# Tuning an antibody interface against HPr

Target, the phosphoryl transfer protein HPr from Bacillaceae: MKLTVQKPIFADAASQFVNTASKYNATILLKKDHWVVDSKSLLGVLALALQPGQEVDITFEGEGSDAFAQELVDAGLFAK

Starting antibody Fv: VH: QVQLVQSGAEVKKPGASVKVSCKASGYIFIFYFHHWVRQAPGQGLEWMGRIGSDESLLKYAPRLQDRVTMTRDTSTSTVYMELSSLRSEDTAVYYCARGDLERPLAIAYWGQGTTVTVSS VL: DVVMTQSPLSLPVTLGQPASISCKSSQSLLDDEGDNKLNWFQQRPGQSPRRLIYEGSNRASGVPDRFSGSGSGTDFTLKISRVEAEDVGVYYCMQSLVAPYTFGQGTRLEIK

Predicted structure:
């Protein structure tokens, strides 16, 4: 699924993203451009240096992608 | 051009280990998942596991997880598969494979295969 | 584990005639975005597998247009519109929706 970054994803926002992803018992891939990282890896997420307006692609190996996307939107981190 | 070049054939005794290498070229190694798939003589394909750009994205087939270890060396663009406690039923051709950028978990390209024979 | 079942397992075909291979999964292969995580591979005698079809119906680069994939969810079909001598080999479907990724048993295509 595609989401648009709403705020810089580092520090507290990065931790919130990773903690949210860690609730799910699925592999969650976070892709920006050609880089694919684990959404549950703080170092991986920080390495993408996500900034507002950037588009990411999120892939679930498992269920829960709609709920995860909604939590990110509700937290103000991403938009659909 | 994408190439996956595997190490040569191996003959092993039961109880030993084997480590197969797969050297990648023609693409940016760290952007892709790599897989290992084996094929026993005259049989179908069995997925063994995958290794991604992040070590936390490593996953093994449950049937093999106690005996298989997959590693990578980004400095040489090489993936490795090690299978321990070998049995005769581990006799197979072992393939490395590479994923796709758009579909990271799919398999897009295959190596030439490495024959591993386990016999007493 | 998702079980992938192919039929037929042996497929003798006359040159120039169509061929059809079925693949059924024990659960839906649709992901949350509506994409089918179903792949088809061809393995010619003595060779490594080669990708033919991804996401159920998309031909991989360099694959002749006589190969087509169809189906969705649990039922998938690979078709060859006119079989050529070079098409001899074993065809596998594979799901990439959830690990462990699993293959069908293979369909051996031969010229009769």
């Amino acid at each position: 699924m595609k989401l648009t970054v709403q705020k810089p994803i580092f520090a507290d926002a990065a931790s919130q993203f990773v903690n949210t992803a860690s609730k799910y018992n699925a592999t969650i891939l976070l892709k920006k451009d050609h880089w694919v990282v684990d959404s549950k890896s703080l170092l991986g997420v920080l390495a993408l240096a996500l900034q507002p307006g950037q588009e990411v692609d999120i892939t679930f190996e498992g269920e829960g992608s709609d709920a995860f996307a909604q939590e990110l939107v509700d937290a103000g981190l991403f938009a659909k | 051009q994408v190439q996956l070049v595997q190490s040569g054939a191996e003959v092993k005794k039961p109880g030993a280990s084997v480590k197969v290498s797969c050297k990648a070229s023609g693409y940016i190694f760290i952007f892709y998942f790599h897989h290992w798939v084996r094929q026993a003589p005259g049989q179908g394909l069995e997925w063994m596991g995958r290794i991604g750009s992040d070590e936390s994205l490593l996953k093994y087939a449950p049937r093999l997880q106690d005996r298989v270890t997959m590693t990578r060396d980004t400095s040489t663009s090489t993936v490795y598969m090690e299978l321990s406690s070998l049995r005769s039923e581990d006799t197979a051709v072992y393939y490395c494979a590479r994923g796709d950028l758009e579909r990271p978990l799919a398999i897009a390209y295959w190596g030439q295969g490495t024959t591993v024979t386990v016999s007493s | 584990d998702v079980v992938m079942t192919q039929s037929p397992l042996s497929l003798p075909v006359t040159l120039g005639q169509p061929a059809s291979i079925s693949c059924k999964s024990s659960q839906s292969l649709l992901d949350d975005e509506g994409d089918n995580k179903l792949n088809w591979f061809q393995q010619r005698p003595g060779q490594s597998p080669r990708r033919l079809i991804y996401e159920g119906s998309n031909r991989a680069s360099g694959v002749p247009d006589r190969f087509s994939g169809s189906g969705s969810g649990t039922d998938f079909t690979l078709k060859i519109s006119r079989v050529e001598a070079e098409d001899v080999g074993v065809y596998y479907c594979m799901q990439s929706l959830v690990a462990p990724y699993t293959f069908g048993q293979g369909t051996r295509l031969e010229i009769k």

The site spans strands and loops of HPr. The heavy chain covers target Leu29, Lys31 and the stretch from His34 to Asp38, the light chain reaches Met1 and Ser65, and both meet at target Glu61. Numbering is sequential along each chain and follows no antibody scheme. All structures and binding changes here are computational predictions, not laboratory observations.

## Light-chain p.Val98His

Is this design a weaker or stronger partner for HPr than the starting antibody?

Prediction: Apparently neither. In CDR-L3, valine grazes target Glu61, whereas histidine grazes Gly62. Light-chain Ala99 loses its backbone hydrogen bond to Glu61, perhaps offset by new bonds from light-chain Leu97 to Gly62 and heavy-chain Lys59 to Glu61. The starting antibody remains the current lead.

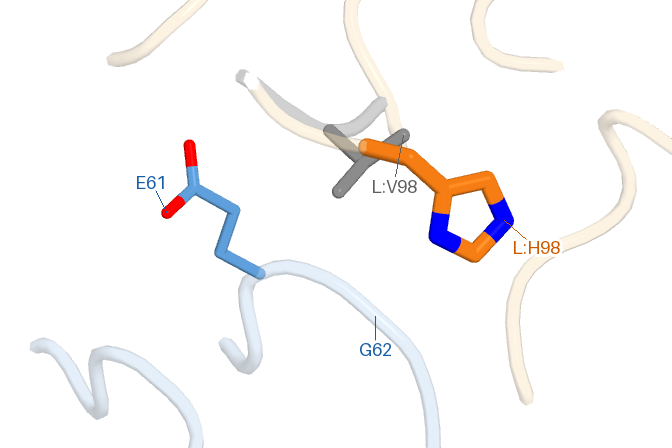
Light-chain p.Val98His, with the old side chain gray, the new one orange, and target Glu61 and Gly62 blue. Each close-up shows one of several predicted models, with close polar atoms joined by dashes; the text follows the consensus of the predictions, so the two can differ.

## Light-chain p.Asp32Leu

Is binding diminished in this design?

Prediction: No; it is enhanced. The CDR-L1 aspartate hydrogen-bonds to target Ser65, while leucine rests against Phe60, Gly64 and Ser65. Light-chain Leu97 and Val98 also engage target Gly62, and heavy-chain Lys59 pairs with Glu61. Broader nonpolar contact seems to outweigh the lost hydrogen bonds. This becomes the current lead.

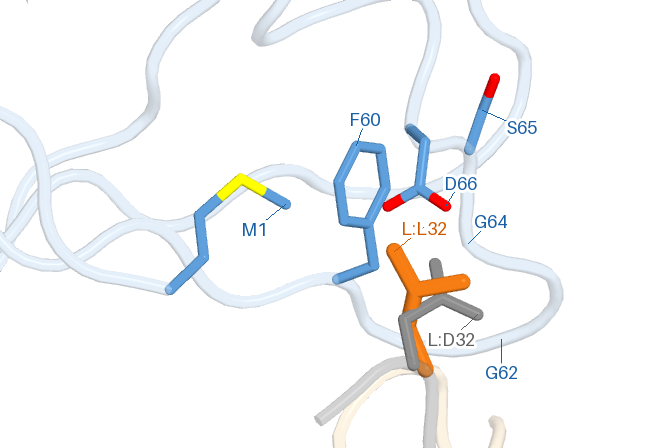
Light-chain p.Asp32Leu with target Phe60, Gly64 and Ser65.

## Heavy-chain p.Pro104Arg

Is this mutation bad news for binding?

Prediction: Yes, binding suffers badly. The CDR-H3 proline sits lightly against target Leu29 and Val36. The arginine design cannot be placed reliably, so its contacts are unknown. A long, charged side chain may suit this nonpolar patch poorly, or the loop may need proline's rigidity. Proline stays.

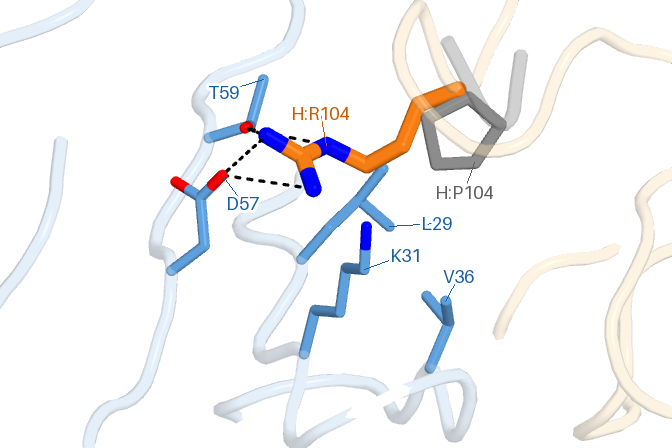
Heavy-chain p.Pro104Arg with target Leu29, Lys31 and Val36.

## Heavy-chain p.Phe31Tyr

How is binding affected by this added hydroxyl?

Prediction: Very negatively. Either CDR-H1 ring lies against target His34 and Trp35. Elsewhere, heavy-chain Leu57 loses target Leu29, and heavy-chain Lys59 loses its salt bridge to Glu61. The local contacts do not explain so large a drop. Phenylalanine is retained.

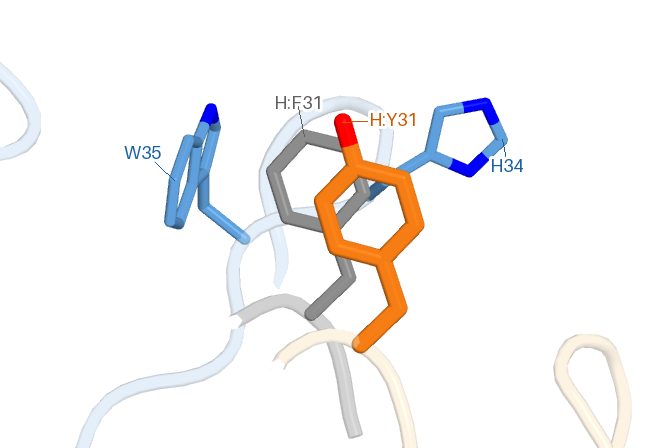
Heavy-chain p.Phe31Tyr with target His34 and Trp35.

## Heavy-chain p.Asp54Gln

Is this mutation affinity-enhancing, affinity-reducing or affinity-neutral?

Prediction: Affinity-enhancing. The CDR-H2 aspartate only skims the target. Glutamine leans on target Val37 and hydrogen-bonds to Ser41 and the Asp38 backbone, although heavy-chain Ser56 loses its packing against Asp38. A longer, neutral side chain probably reaches these partners while removing negative charge near Asp38. This design becomes the current lead.

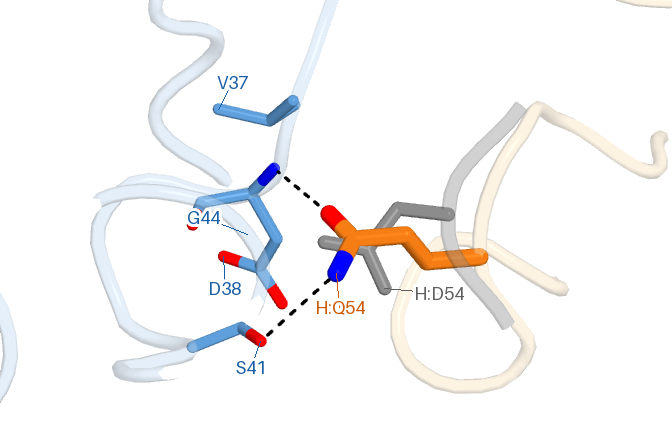
Heavy-chain p.Asp54Gln with target Val37, Asp38 and Ser41.

## Heavy-chain p.Leu101Phe

Does phenylalanine here make a weaker or stronger partner?

Prediction: Neither, it appears. Both CDR-H3 residues touch target His34 and hydrogen-bond through their backbone to Lys31. The aromatic ring finds no additional partner, and the current lead keeps leucine.

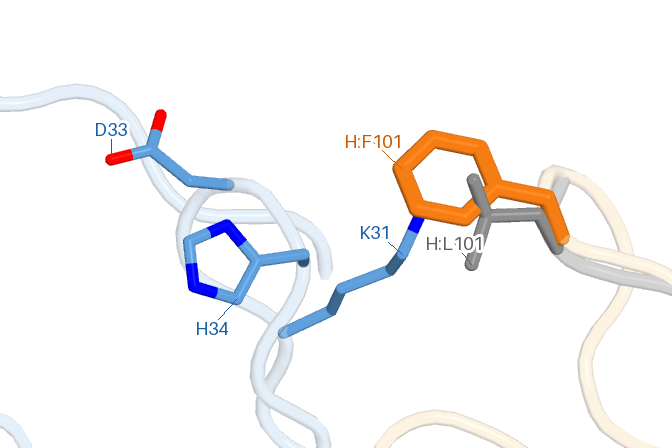
Heavy-chain p.Leu101Phe with target Lys31 and His34.

## Heavy-chain p.Phe31Lys

Is binding diminished when lysine replaces this ring?

Prediction: No, it is essentially undiminished. Lysine preserves the contacts with target His34 and Trp35, plausibly through its hydrocarbon stem, and the heavy-chain Glu102 backbone gains a hydrogen bond to target Lys31. An aromatic ring thus seems dispensable, and polarity alone cannot explain the tyrosine result. The current lead is unchanged.

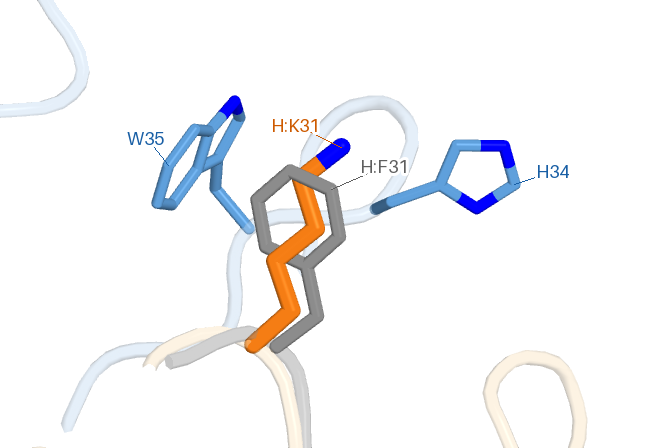
Heavy-chain p.Phe31Lys with target His34 and Trp35.

## Heavy-chain p.Leu57Met

Is this hydrophobic swap bad news for binding?

Prediction: Yes, binding suffers greatly. Both CDR-H2 residues nestle against target Leu29, Val37 and Asp38, so the contacts leave the loss unexplained. Flexible methionine may fit less snugly or cost more to immobilize. Leucine stays.

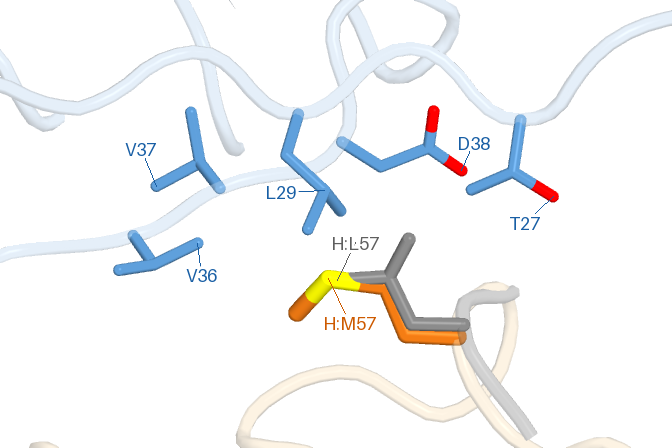
Heavy-chain p.Leu57Met with target Leu29, Val37 and Asp38.

## Heavy-chain p.Arg50Lys

How is binding affected by exchanging one positive residue for another?

Prediction: Negatively. Lysine keeps the salt bridge from CDR-H2 to target Glu61, so charge alone seems insufficient. Arginine's longer reach and flat guanidinium group may offer better geometry. The current lead keeps arginine.

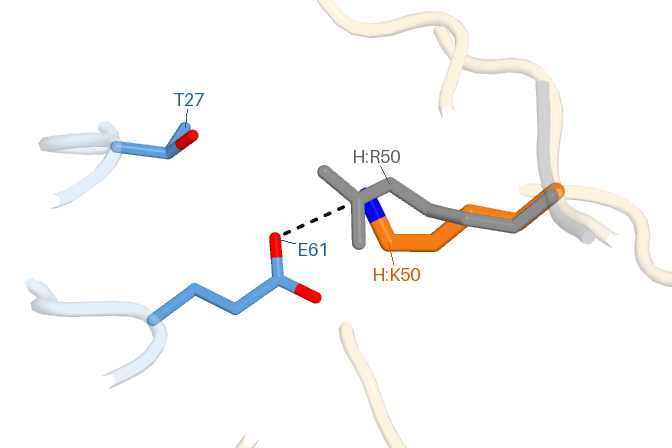
Heavy-chain p.Arg50Lys with target Thr27 and Glu61.

## Heavy-chain p.Leu57Ile

Would you categorise this mutation as affinity-enhancing, affinity-reducing or affinity-neutral?

Prediction: Affinity-reducing. Like leucine, isoleucine meets target Leu29, Val37 and Asp38, but heavy-chain Gln54 loses its bond to Ser41 and heavy-chain Lys59 its bridge to Glu61. Together with methionine, this suggests that shape matters beyond hydrophobicity. Leucine is retained.

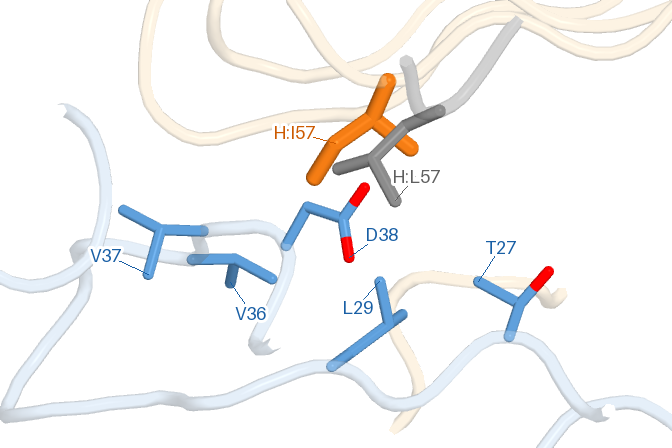
Heavy-chain p.Leu57Ile with target Leu29, Val37 and Asp38.

## Light-chain p.Leu97Phe

Is this design a weaker or stronger partner for HPr?

Prediction: Stronger, it appears. The CDR-L3 leucine contributes a backbone-to-backbone hydrogen bond with target Gly62. Phenylalanine keeps it and also lies across Gly62 and Glu63, where glycine's lack of a side chain may let a ring approach closely. That apparently outweighs lost contacts from heavy-chain Lys59 to target Glu61 and light-chain Leu32 to Phe60. This becomes the current lead.

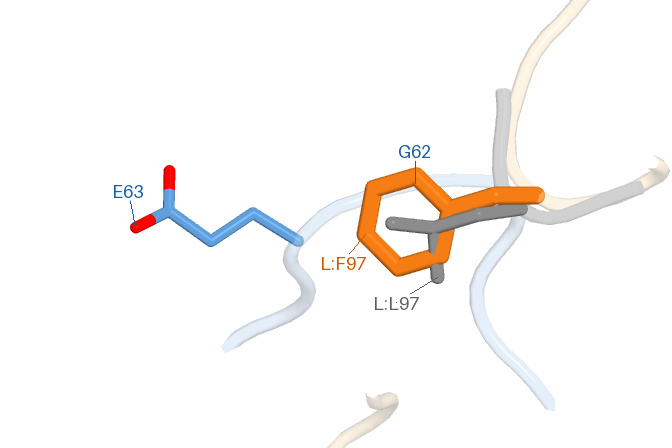
Light-chain p.Leu97Phe with target Gly62 and Glu63.

## Heavy-chain p.Arg50Asn

Is binding diminished with asparagine here?

Prediction: Yes, sharply. Arginine's salt bridge to target Glu61 disappears, and the short, neutral asparagine finds no lasting partner. Heavy-chain Gln54 and Leu105 and light-chain Leu32 also lose contacts. Heavy-chain Lys59 picks up target Thr27 and Glu61 but apparently cannot compensate. Arginine stays.

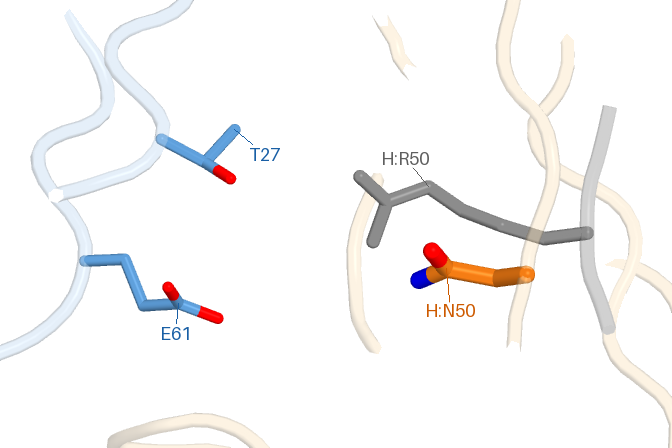
Heavy-chain p.Arg50Asn with target Thr27 and Glu61.

## Light-chain p.Ala99Asn

Is a larger, polar residue here bad news?

Prediction: Yes, binding suffers. The CDR-L3 alanine hydrogen-bonds through its backbone to target Glu61, whereas asparagine merely brushes it, and light-chain Val98 loses contact with Gly62. The extra bulk may shift the loop, which would explain how a side-chain change breaks a backbone bond. Alanine is kept.

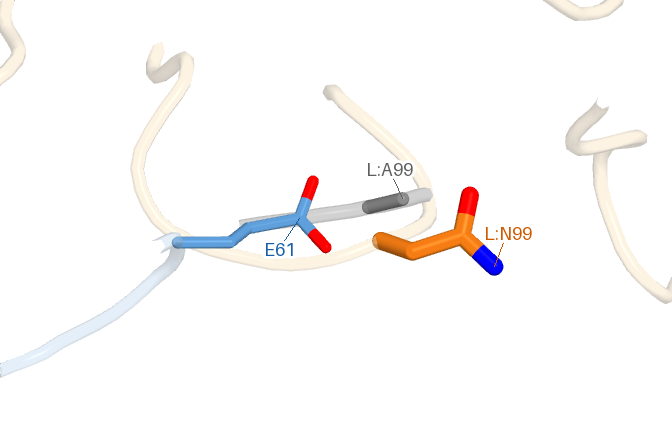
Light-chain p.Ala99Asn with target Glu61.

## Light-chain p.Leu32Pro

How is binding affected by proline in CDR-L1?

Prediction: Negatively. Leucine covers target Gly64 and Ser65, while proline reaches only Gly64. Both aspartate and leucine touch Ser65, so proline may be too compact or may constrain the loop awkwardly. The current lead keeps leucine.

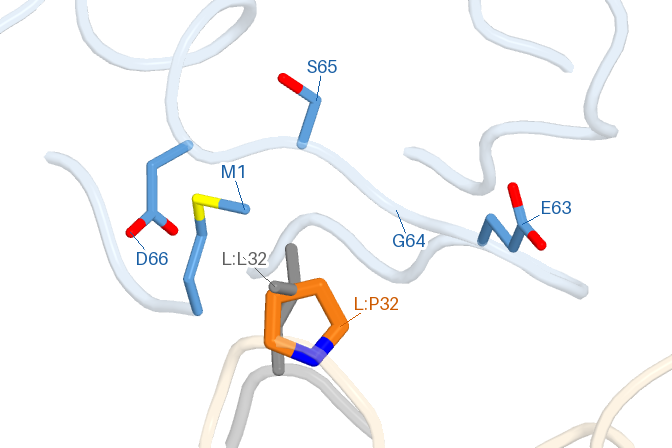
Light-chain p.Leu32Pro with target Gly64 and Ser65.

## Heavy-chain p.Leu101Asn

Which category fits this mutation: affinity-enhancing, affinity-reducing or affinity-neutral?

Prediction: Affinity-neutral. Asparagine retains leucine's contacts and adds hydrogen bonds to target Lys31 and His34. Heavy-chain Lys59 also regains target Glu61, and heavy-chain Pro104 meets Val36. The new hydrogen bonds may only repay the cost of stripping water from polar groups. The mutation is not carried forward.

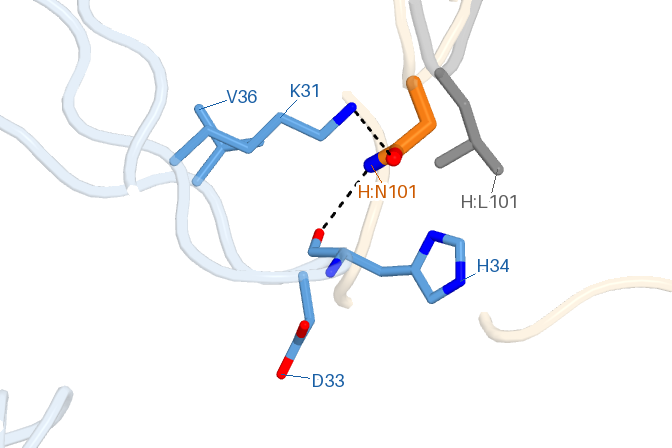
Heavy-chain p.Leu101Asn with target Lys31 and His34.

## Heavy-chain p.Ser56Met

Does methionine here make a weaker or stronger partner?

Prediction: Weaker, it appears. The CDR-H2 serine hydrogen-bonds to target Asp38; methionine, lacking a hydroxyl, only grazes Asp38 and Ser41. Heavy-chain Gln54 also loses its bond to Ser41. These losses probably outweigh the restored bridge from heavy-chain Lys59 to target Glu61. Serine stays.

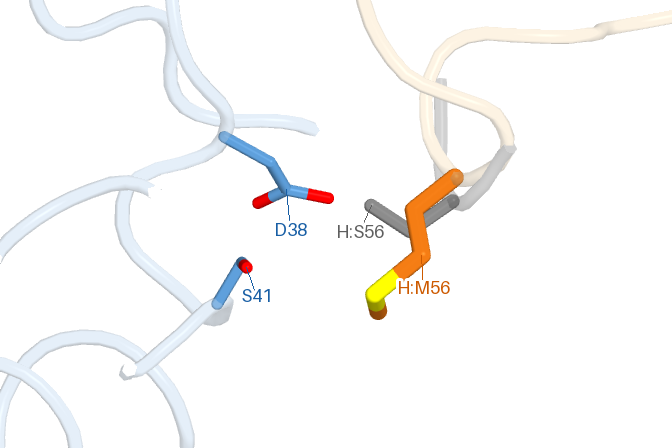
Heavy-chain p.Ser56Met with target Asp38 and Ser41.

## Heavy-chain p.Asp54Gln with light-chain p.Asp32Leu/p.Leu97Phe

The best design of the series carries these three mutations. It is predicted to bind far better than the starting antibody, and its interface is modelled with confidence.

Final sequence: VH: QVQLVQSGAEVKKPGASVKVSCKASGYIFIFYFHHWVRQAPGQGLEWMGRIGSQESLLKYAPRLQDRVTMTRDTSTSTVYMELSSLRSEDTAVYYCARGDLERPLAIAYWGQGTTVTVSS VL: DVVMTQSPLSLPVTLGQPASISCKSSQSLLDLEGDNKLNWFQQRPGQSPRRLIYEGSNRASGVPDRFSGSGSGTDFTLKISRVEAEDVGVYYCMQSFVAPYTFGQGTRLEIK

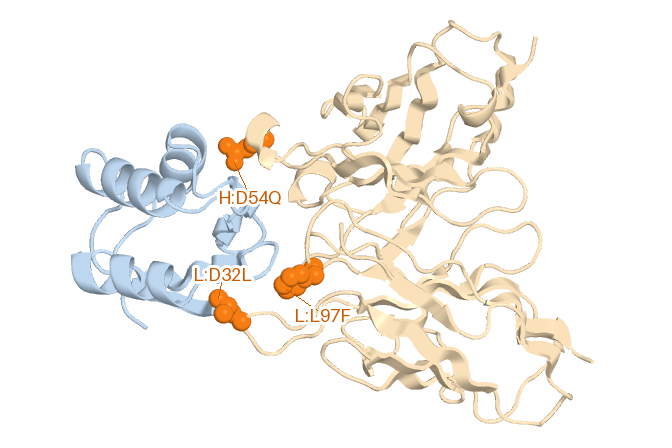
The final complex, with HPr pale blue, the antibody pale orange and the mutated side chains as orange spheres.

## What HPr wants from a binder

The predictions favor surrounding target Glu61 with a salt bridge from heavy-chain Arg50, packing from heavy-chain Leu105, and hydrogen bonds from light-chain Tyr101 and the backbone of a small light-chain Ala99. Along target Gly62 to Ser65, they favor substantial nonpolar side chains: light-chain Phe97 and Leu32.

Around target Leu29, Val37, Asp38 and Ser41, the preferred heavy-chain residues are leucine at 57, proline at 104, a small hydroxyl at 56 and a long, neutral amide at 54. Heavy-chain position 101 tolerates both aromatic and polar replacements, while heavy-chain 31 accepts phenylalanine or lysine but fares poorly with tyrosine.

The predictions argue against replacing heavy-chain Arg50, placing arginine at heavy-chain 104 or proline at light-chain 32, and enlarging heavy-chain Ser56 or light-chain Ala99. Even conservative swaps at heavy-chain Leu57 reduce modelled binding, and extra hydrogen bonds, as at heavy-chain 101, need not improve it.